The target is a barstar (barnase inhibitor) domain-containing protein from Actinomycetes.

Target sequence: MIDFTSPGGPWVHEVEQATVNQLLAPIESADGMVTRFDGRRMRTLDALFQEYVREFMLPEYFGWNWPAFDECMTDLEWMPAKRYLTIVDHAGEVLKEDLGELPTYLRQMEDIGRHWSRAFALGPDWGGGEVPYHTVLVRAD

Starting binder sequence: EPLTREESEEVQRLFREDFIERNPERFAEAYRERGVDPDSPEADDVYQDLFAKSYGEQKDDLHRRFDELVEEVAEARDQ

A model of the two together, with the target as the first chain:
Amino acid sequence: MIDFTSPGGPWVHEVEQATVNQLLAPIESADGMVTRFDGRRMRTLDALFQEYVREFMLPEYFGWNWPAFDECMTDLEWMPAKRYLTIVDHAGEVLKEDLGELPTYLRQMEDIGRHWSRAFALGPDWGGGEVPYHTVLVRAD
Amino acid sequence: EPLTREESEEVQRLFREDFIERNPERFAEAYRERGVDPDSPEADDVYQDLFAKSYGEQKDDLHRRFDELVEEVAEARDQ
């Protein structure tokens, strides 16, 4: 069983649809921020960033590039949580029209999870530090 | 249809303005307590702090407001 409450890696997980249904039933709502994306809305890089802007309410200074994405997603001062879980449905559609960016997305989400796992001296809204951040890529049939 | 990048940036700007306008006493008090000029770059720190407090209490309402602005911007594209 994957433990999304653990800050340790790996931080990016690929699962089948049937598996995610089993995983989600017991972890509904606990003590964190669960974000759910539809990969069919994320077929280009700008569309992917658009979904993150919406769900994480990224600030207006977000620069719509990978370094800006990393900076915002390792900050999240406007949305503190004791843990983060991102679920991407229809993951096979992600960046389908910009496939050259897909390896970067996967590395970024792994690096973001690693960053949060080593977070230090965070305030009480983050539970003090070592925040789990996992990303679950759901394959649809 | 998804928003263009420019439309998404407009939504982000409108959302910030809307949040400030809906909480004028809280922002005025916070600026005064911290000695921050509302027109200075330091005003952004005030925004982030107040938004974080509101998000924990009102996240469904804040996302609903964001989605409403998305619809308004999308509807305004009929030019």
């Amino acid at each position: 069983m994957i433990d999304f409450t653990s800050p340790g890696g790996p931080w990016v997980h690929e699962v089948e649809q049937a598996t995610v249904n089993q995983l989600l039933a017991p972890i509904e709502s606990a003590d964190g921020m669960v974000t759910r994306f539809d990969g069919r809305r994320m077929r280009t890089l700008d569309a992917l960033f658009q979904e993150y802007v919406r769900e994480f309410m990224l600030p207006e200074y977000f620069g719509w590039n990978w370094p800006a994405f990393d900076e915002c997603m390792t900050d999240l001062e406007w949305m503190p949580a004791k843990r983060y879980l991102t679920i991407v449905d229809h993951a096979g559609e992600v960046l389908k029209e910009d496939l050259g960016e897909l390896p970067t997305y996967l590395r970024q989400m792994e690096d973001i999870g690693r960053h949060w796992s080593r977070a230090f001296a965070l305030g009480p809204d983050w539970g003090g530090g070592e925040v789990p951040y996992h990303t679950v890529l759901v394959r649809a049939d | 249809e998804p928003l263009t990048r420019e439309e998404s940036e407009e939504v982000q700007r409108l959302f910030r303005e809307d949040f400030i306008e809906r909480n004028p006493e809280r922002f005025a008090e916070a600026y005064r307590e911290r000695g921050v000029d509302p027109d200075s770059p330091e005003a952004d720190d005030v925004y982030q702090d107040l938004f974080a407090k509101s998000y924990g209490e009102q996240k469904d309402d804040l996302h609903r407001r964001f989605d409403e602005l998305v619809e308004e911007v999308a509807e305004a594209r009929d030019q």

Nothing here was measured: all structures and all effects on binding are predictions.

## Round 1: Arg5Gly and Asp67Ser

The complex formed with the binder bearing Arg5Gly and Asp67Ser was likely far looser than with the baseline, the starting design. Binder Arg5, in helix 1, had hydrogen-bonded to the backbone of target Gly63 and rested against Trp64. Binder Asp67, in helix 3, had formed a salt bridge with target Arg54. Glycine and serine lack the reach or charge for these roles, and the variant could not be placed reliably. Either mutation might have been responsible, and both were dropped.

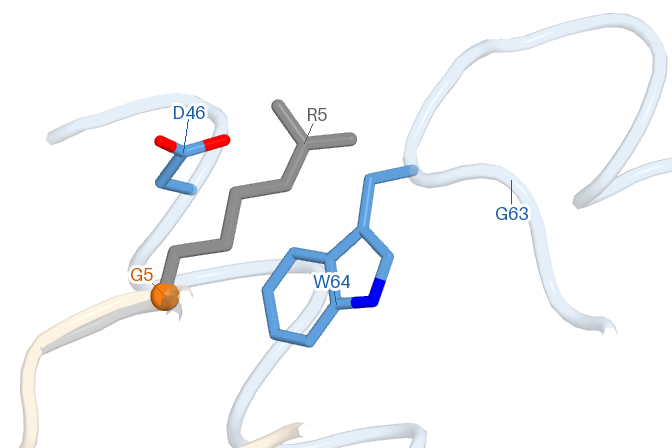
Arg5Gly overlaid on the baseline pose near target Asp46, Gly63 and Trp64, with the old side chain gray, the new orange and target residues blue. Throughout, dashed lines are the polar contacts of just the one model drawn; the text goes by what most predictions agree on, which may be fewer bonds.

## Round 2: Gln12Ile and Phe15Ile

Given Gln12Ile and Phe15Ile, both in helix 1, the model expected greatly diminished binding. Binder Gln12 had lain against target Val53 and Glu60 while hydrogen-bonding to the backbone of Leu58 and Pro59, and binder Phe15 had covered target Met57. Isoleucine offers neither a hydrogen-bonding side chain nor a broad ring. No dependable pose emerged, and the pair was discarded with its effects unseparated.

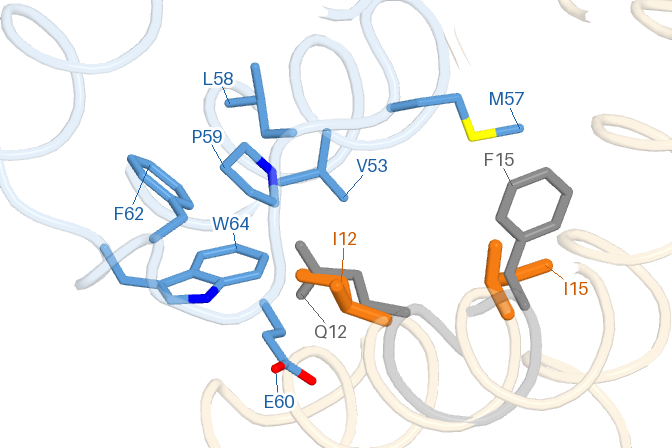
Gln12Ile and Phe15Ile near target Val53, Met57, Leu58, Pro59 and Glu60.

## Round 3: Asp67Gln

Predicted binding after Asp67Gln was weaker. Glutamine is polar but neutral, so it could not reproduce the salt bridge to target Arg54, and the binder's placement became uncertain. This suggested that the negative charge mattered, and Asp67 stayed.

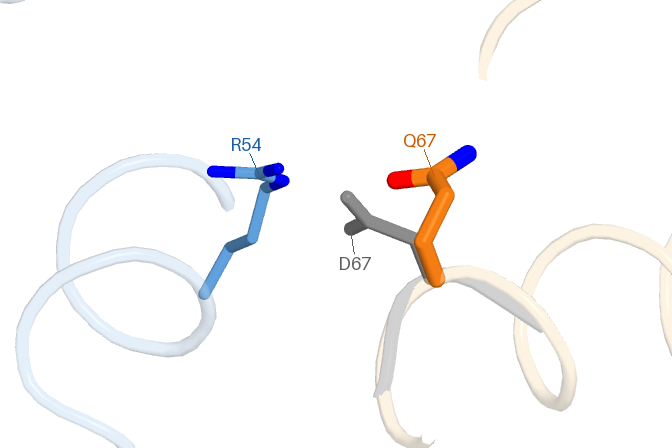
Asp67Gln overlaid on the baseline pose beside target Arg54.

## Round 4: Gln12Arg

With Gln12Arg, the binder was predicted to grip the target worse. Glutamine's amide can both donate and accept hydrogen bonds, and it had fitted against the target backbone at Leu58 and Pro59. Arginine is longer and charged, and probably could not match that fit, despite the acidic target Glu60 nearby. The pose was unreliable, and Gln12 was retained.

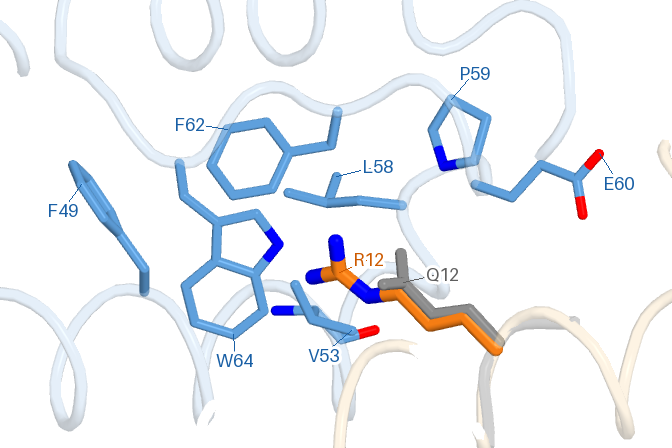
Gln12Arg overlaid on the baseline pose near target Val53, Leu58, Pro59 and Glu60.

## Round 5: Asp44Val

Model output for Asp44Val indicated essentially unaltered binding. Binder Asp44, in helix 3, had only grazed target Tyr61, and valine did likewise. Exchanging a charge for a small hydrophobic group apparently mattered little at the rim of the interface. The baseline stood.

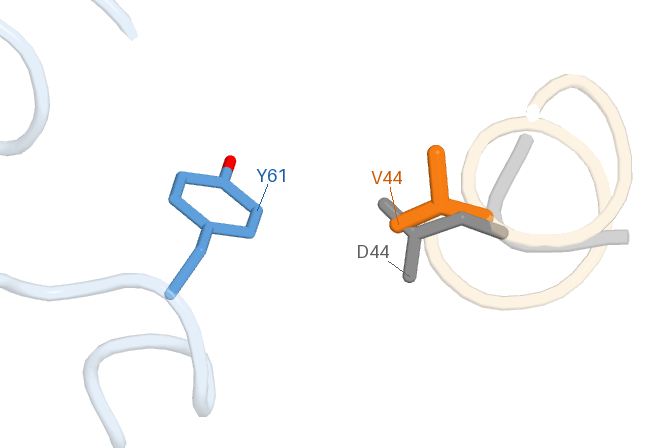
Asp44Val beside target Tyr61.

## Round 6: Arg5Trp

The interaction made by the Arg5Trp variant lost much of its predicted strength against the baseline. Tryptophan might in principle stack with target Trp64, but no convincing pose was found. Its rigid, neutral ring was probably a poor substitute for a flexible chain whose charged tip reached the backbone of target Gly63. The mutation was rejected.

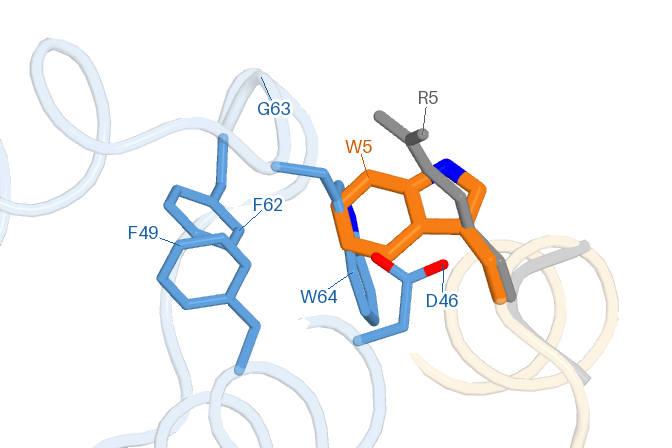
Arg5Trp overlaid on the baseline pose near target Asp46, Gly63 and Trp64.

## Round 7: Arg5Lys

The complex with the Arg5Lys binder was likely looser than with the baseline. Lysine kept the positive charge, yet the binder no longer settled clearly on the target. Charge alone therefore seemed insufficient: arginine's flat guanidinium group can donate hydrogen bonds widely and lie against a ring such as target Trp64. Arg5 remained.

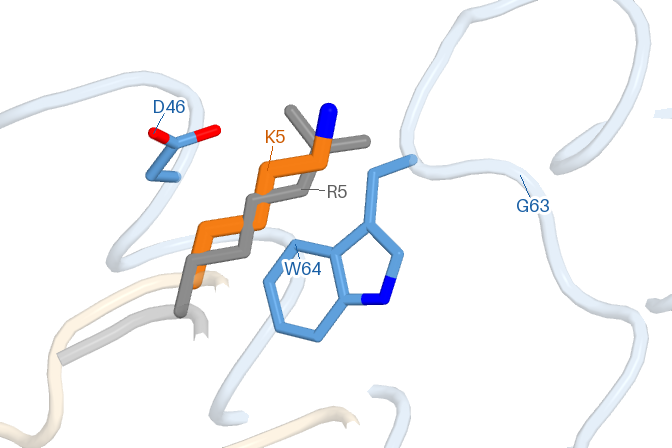
Arg5Lys near target Asp46, Gly63 and Trp64.

## Round 8: Arg5His

Given Arg5His, the model expected diminished binding. Histidine is flat and can donate hydrogen bonds, but it is shorter than arginine and mostly neutral. It probably could not engage target Gly63 and Trp64 in the same way, although the uncertain pose left this an inference. It was not adopted.

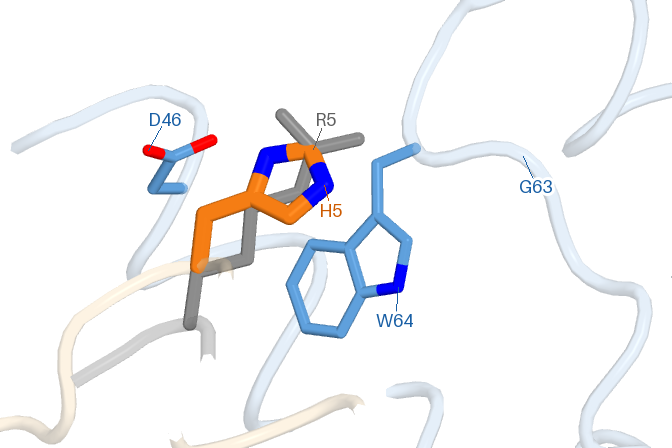
Arg5His near target Asp46, Gly63 and Trp64.

## Round 9: Ser8Met and Glu9Arg

Predicted binding after Ser8Met and Glu9Arg, both in helix 1, was much stronger. Binder Ser8 had touched only target Trp64, whereas the longer, hydrophobic methionine also reached Gln50 and Val53. Binder Glu9 had brushed target Trp64, and arginine made similarly faint contact with Glu60, Phe62, Gly63 and Trp64. The contacts pointed toward better packing by Met8, but this round could not divide the credit. Both mutations entered the new baseline.

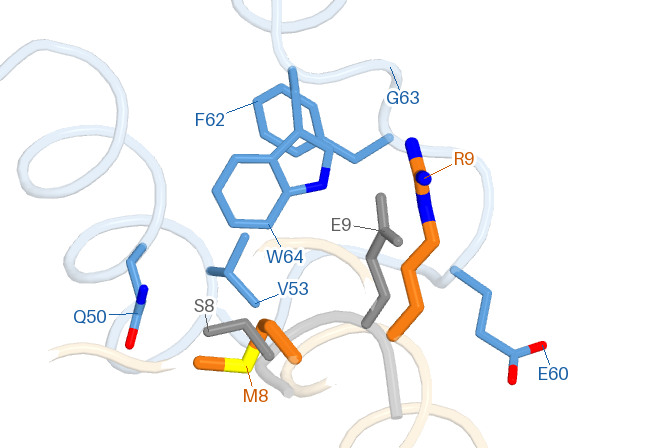
Ser8Met and Glu9Arg near target Gln50, Val53, Glu60 and Trp64.

## Round 10: Arg5Phe

With Arg5Phe, the binder was expected to grip the target far worse. In the new baseline, binder Arg5 lay against target Asp46 and Trp64 and formed a salt bridge with Asp46. Phenylalanine kept the Trp64 contact but lost Asp46, suggesting that aromatic packing could not replace arginine's polar interactions. Arg5 was kept.

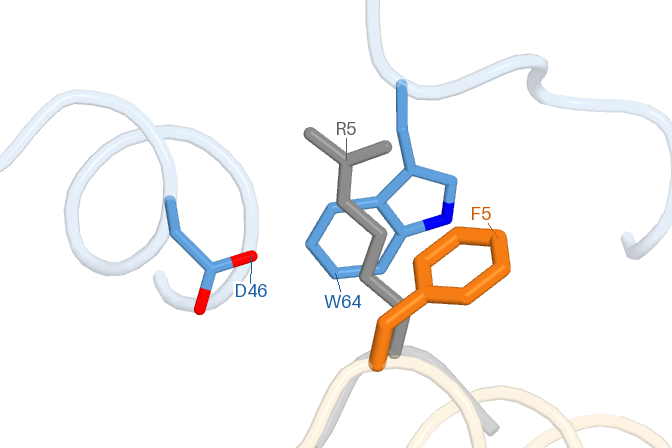
Arg5Phe beside target Asp46 and Trp64.

## Round 11: Gln12Glu and Phe51His

Model output for Gln12Glu and Phe51His indicated severely impaired binding. Glutamate matches the shape of binder Gln12 but cannot normally donate a hydrogen bond to the target backbone, and it would bring negative charge near target Glu60. Binder Phe51, in helix 3, had nestled against target Met57 and Trp78, a nonpolar surface less suited to histidine. Without a trustworthy pose or separate tests, either explanation remained possible. Neither mutation was kept.

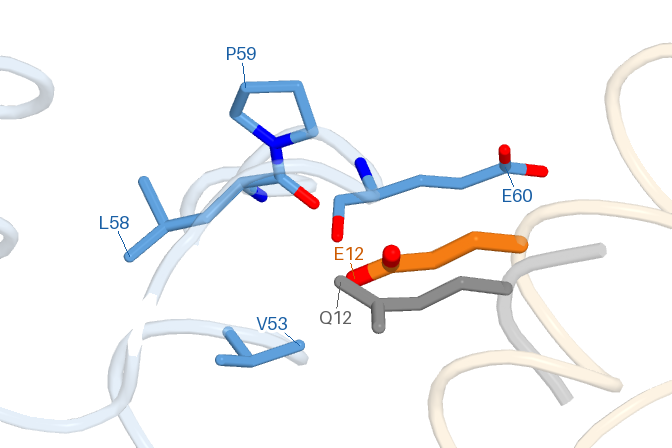
Gln12Glu near target Val53, Leu58, Pro59 and Glu60.

## Round 12: Asp44Phe

The interaction made by the Asp44Phe variant roughly kept the baseline's predicted strength. Binder Asp44 had no consistent partner, while phenylalanine reached target Glu60 and Tyr61. Elsewhere, binder Arg16 gained contact with target Glu60, and binder Ala52 lost contact with target Pro80. These changes may have offset each other or simply counted for little. The baseline was unchanged.

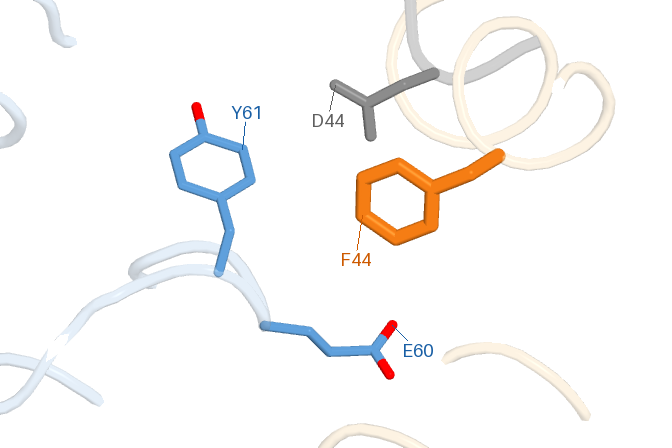
Asp44Phe beside target Glu60 and Tyr61.

## Round 13: Arg5Phe and Phe66Leu

The complex with the binder bearing Arg5Phe and Phe66Leu was likely far looser than with the baseline, and its geometry was uncertain. Besides giving up the salt bridge to target Asp46, the variant shrank binder Phe66, whose ring in helix 3 had lain against target Arg54 and Met57. Because Arg5Phe alone had already caused a large predicted loss, leucine's own effect could not be judged. Both were dropped.

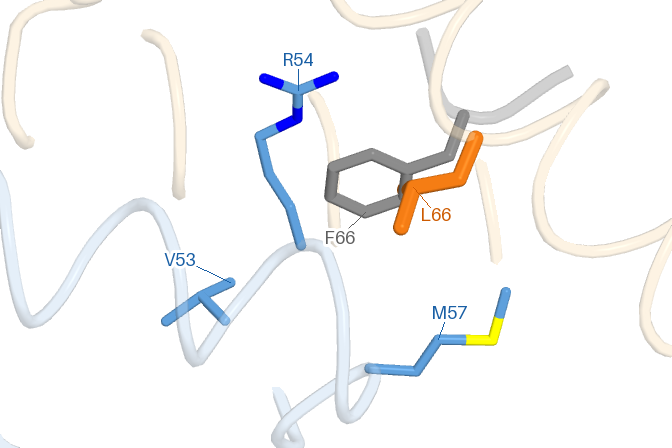
Phe66Leu near target Val53, Arg54 and Met57.

## Round 14: Gln48Ala and Ala52Thr

Given Gln48Ala and Ala52Thr, both in helix 3, the model expected greatly diminished binding. Alanine could not keep the hydrogen bond from binder Gln48 to target Tyr61. Threonine added a branched, polar group where binder Ala52 had sat against target Trp78 and Pro80. A lost bond, crowding or both could explain why no stable placement emerged. The pair was set aside.

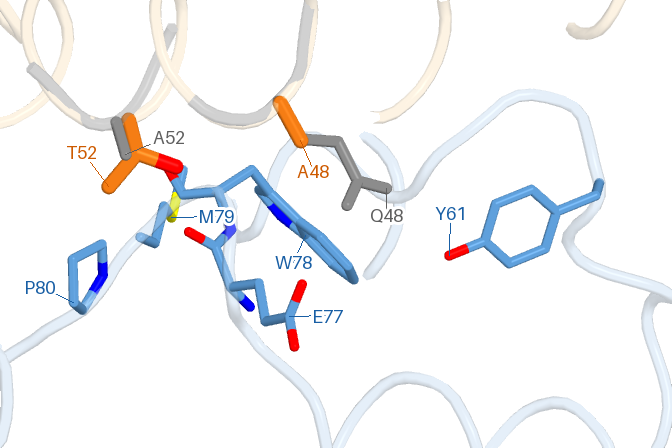
Gln48Ala and Ala52Thr overlaid on the baseline pose near target Tyr61, Trp78 and Pro80.

## Round 15: Ala52Lys

Predicted binding after Ala52Lys was much weaker. Lysine retained alanine's contacts with target Trp78 and Pro80, reached Glu77 and formed a salt bridge with Asp125, so the contacts did not explain the loss. One possibility was that only a small side chain let helix 3 sit properly here. Ala52 stayed.

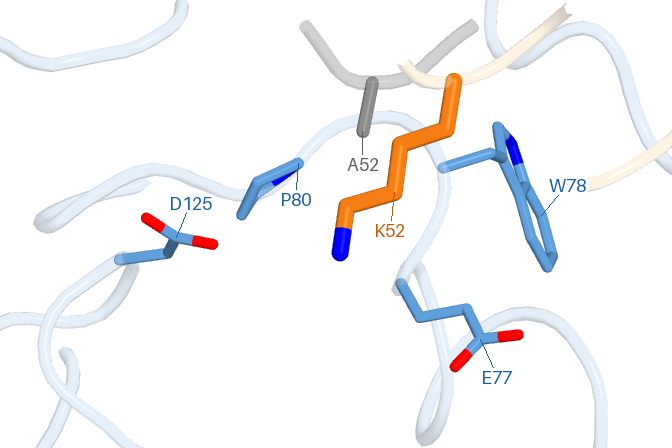
Ala52Lys near target Glu77, Trp78, Pro80 and Asp125.

## Round 16: Gln48Lys

With Gln48Lys, the binder was predicted to grip the target better. Lysine preserved glutamine's hydrogen bond to target Tyr61, laid its chain against Tyr61 and Trp78, and added a salt bridge with Asp75. A long chain with a positive tip appeared to suit this mix of aromatic and acidic residues. The gain came even though binder Asp45 now sat near the similarly charged target Glu77. Lys48 joined the baseline.

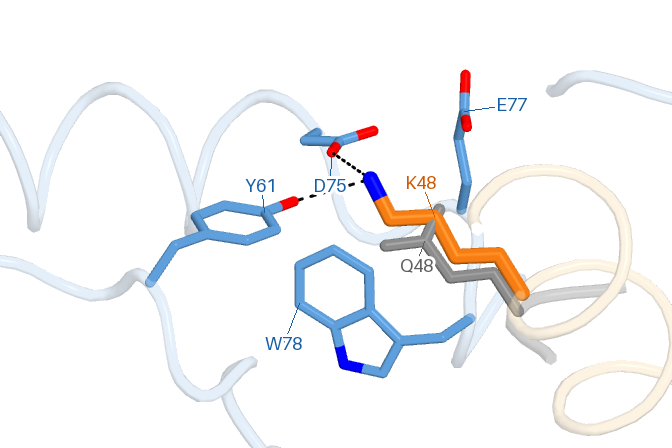
Gln48Lys near target Tyr61, Asp75, Glu77 and Trp78.

## Round 17: Arg9His

Model output for Arg9His indicated largely unaltered binding. Binder Arg9 had only skimmed the target loop around Glu60 and Trp64, while histidine leaned on Glu60 and hydrogen-bonded to its backbone. The closer contact brought no clear benefit, so Arg9 remained.

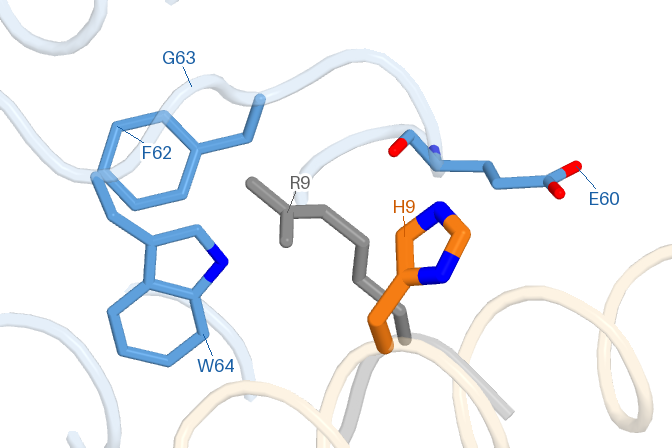
Arg9His near target Glu60, Phe62, Gly63 and Trp64.

## Round 18: Arg9Glu

The interaction made by the Arg9Glu variant kept about the baseline's predicted strength. The restored glutamate touched target Trp64 and hydrogen-bonded to it, while binder Lys48 lost its packing against target Tyr61. Since reversing the charge made so little difference, Met8 had probably supplied most of the gain in round 9. The baseline kept Arg9.

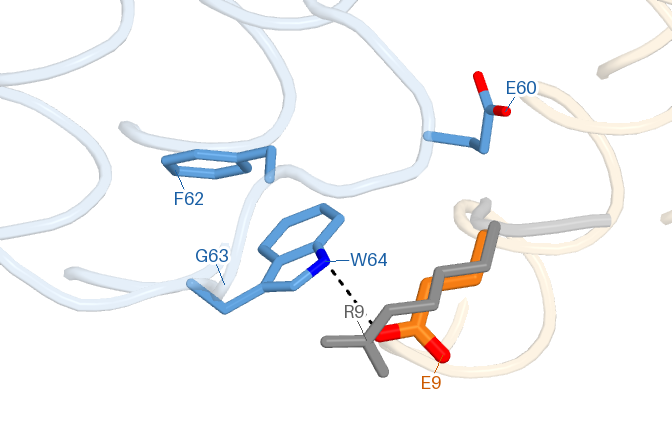
Arg9Glu near target Glu60, Phe62, Gly63 and Trp64.

## Round 19: Leu3Met and Phe66Glu

The complex with the binder bearing Leu3Met and Phe66Glu was likely far looser than with the baseline. Binder position 3, in a loop, kept its backbone hydrogen bond to target Gln50. Glu66 still touched target Arg54 and Met57, but placed a charge where a nonpolar ring had been and formed no salt bridge. Binder Met8, Arg9 and Asp44 gained contacts with target Arg54, Trp64 and Tyr61, respectively, while Lys48 lost its packing against Tyr61. Losing the ring was the more plausible cause, though it was not isolated. Neither mutation was kept.

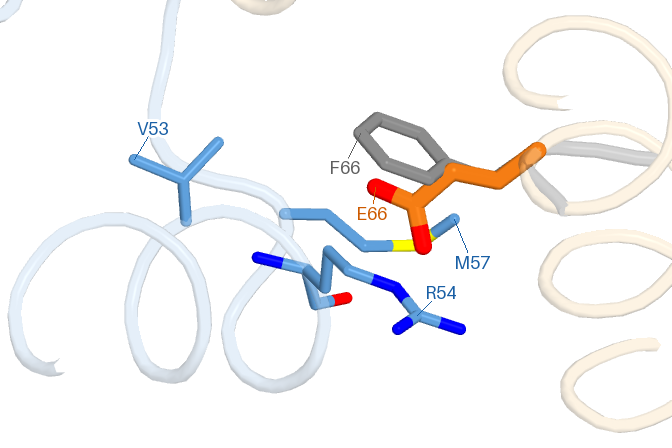
Phe66Glu near target Val53, Arg54 and Met57.

## The resulting design

The best design was the baseline from round 16, carrying Ser8Met, Glu9Arg and Gln48Lys. It had a confidently modelled interface and was predicted to bind far better than the starting binder.

Final binder sequence: EPLTREEMREVQRLFREDFIERNPERFAEAYRERGVDPDSPEADDVYKDLFAKSYGEQKDDLHRRFDELVEEVAEARDQ

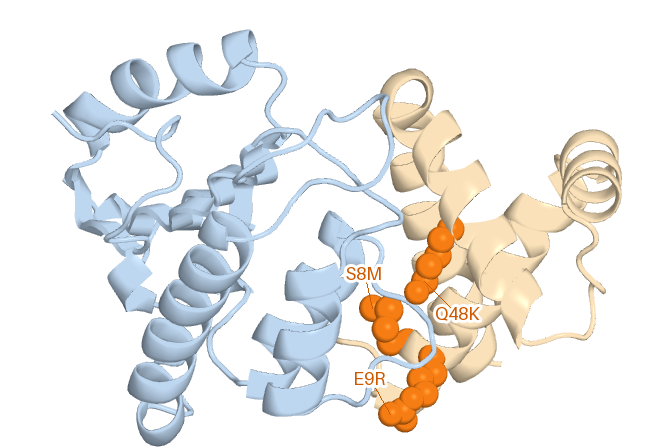
The final complex, with the target pale blue, the binder pale orange and side chains that differ from the start shown as orange spheres.

## What the predictions favored

In binder helix 1, the predictions favored arginine at position 5 against target Asp46 and Trp64, where even lysine fell short. They also favored methionine at 8, spanning target Gln50, Val53 and Trp64, and glutamine at 12, hydrogen-bonding to the backbone of target Leu58 and Pro59.

In helix 3, they favored lysine at 48 for target Tyr61, Asp75 and Trp78, a small alanine at 52 against Trp78 and Pro80, and an acidic residue at 67 opposite Arg54. Binder Phe15, Phe51 and Phe66 surrounded target Met57 and appeared worth preserving, although each was changed only alongside another mutation. Binder Tyr55 and His63 also contacted the target but went untested.

Binder positions 9 and 44 tolerated varied side chains with little predicted effect. The changes to avoid were replacing Arg5 or Gln12, neutralizing Asp67, enlarging Ala52 and, less certainly, putting polar groups in place of the phenylalanines around target Met57.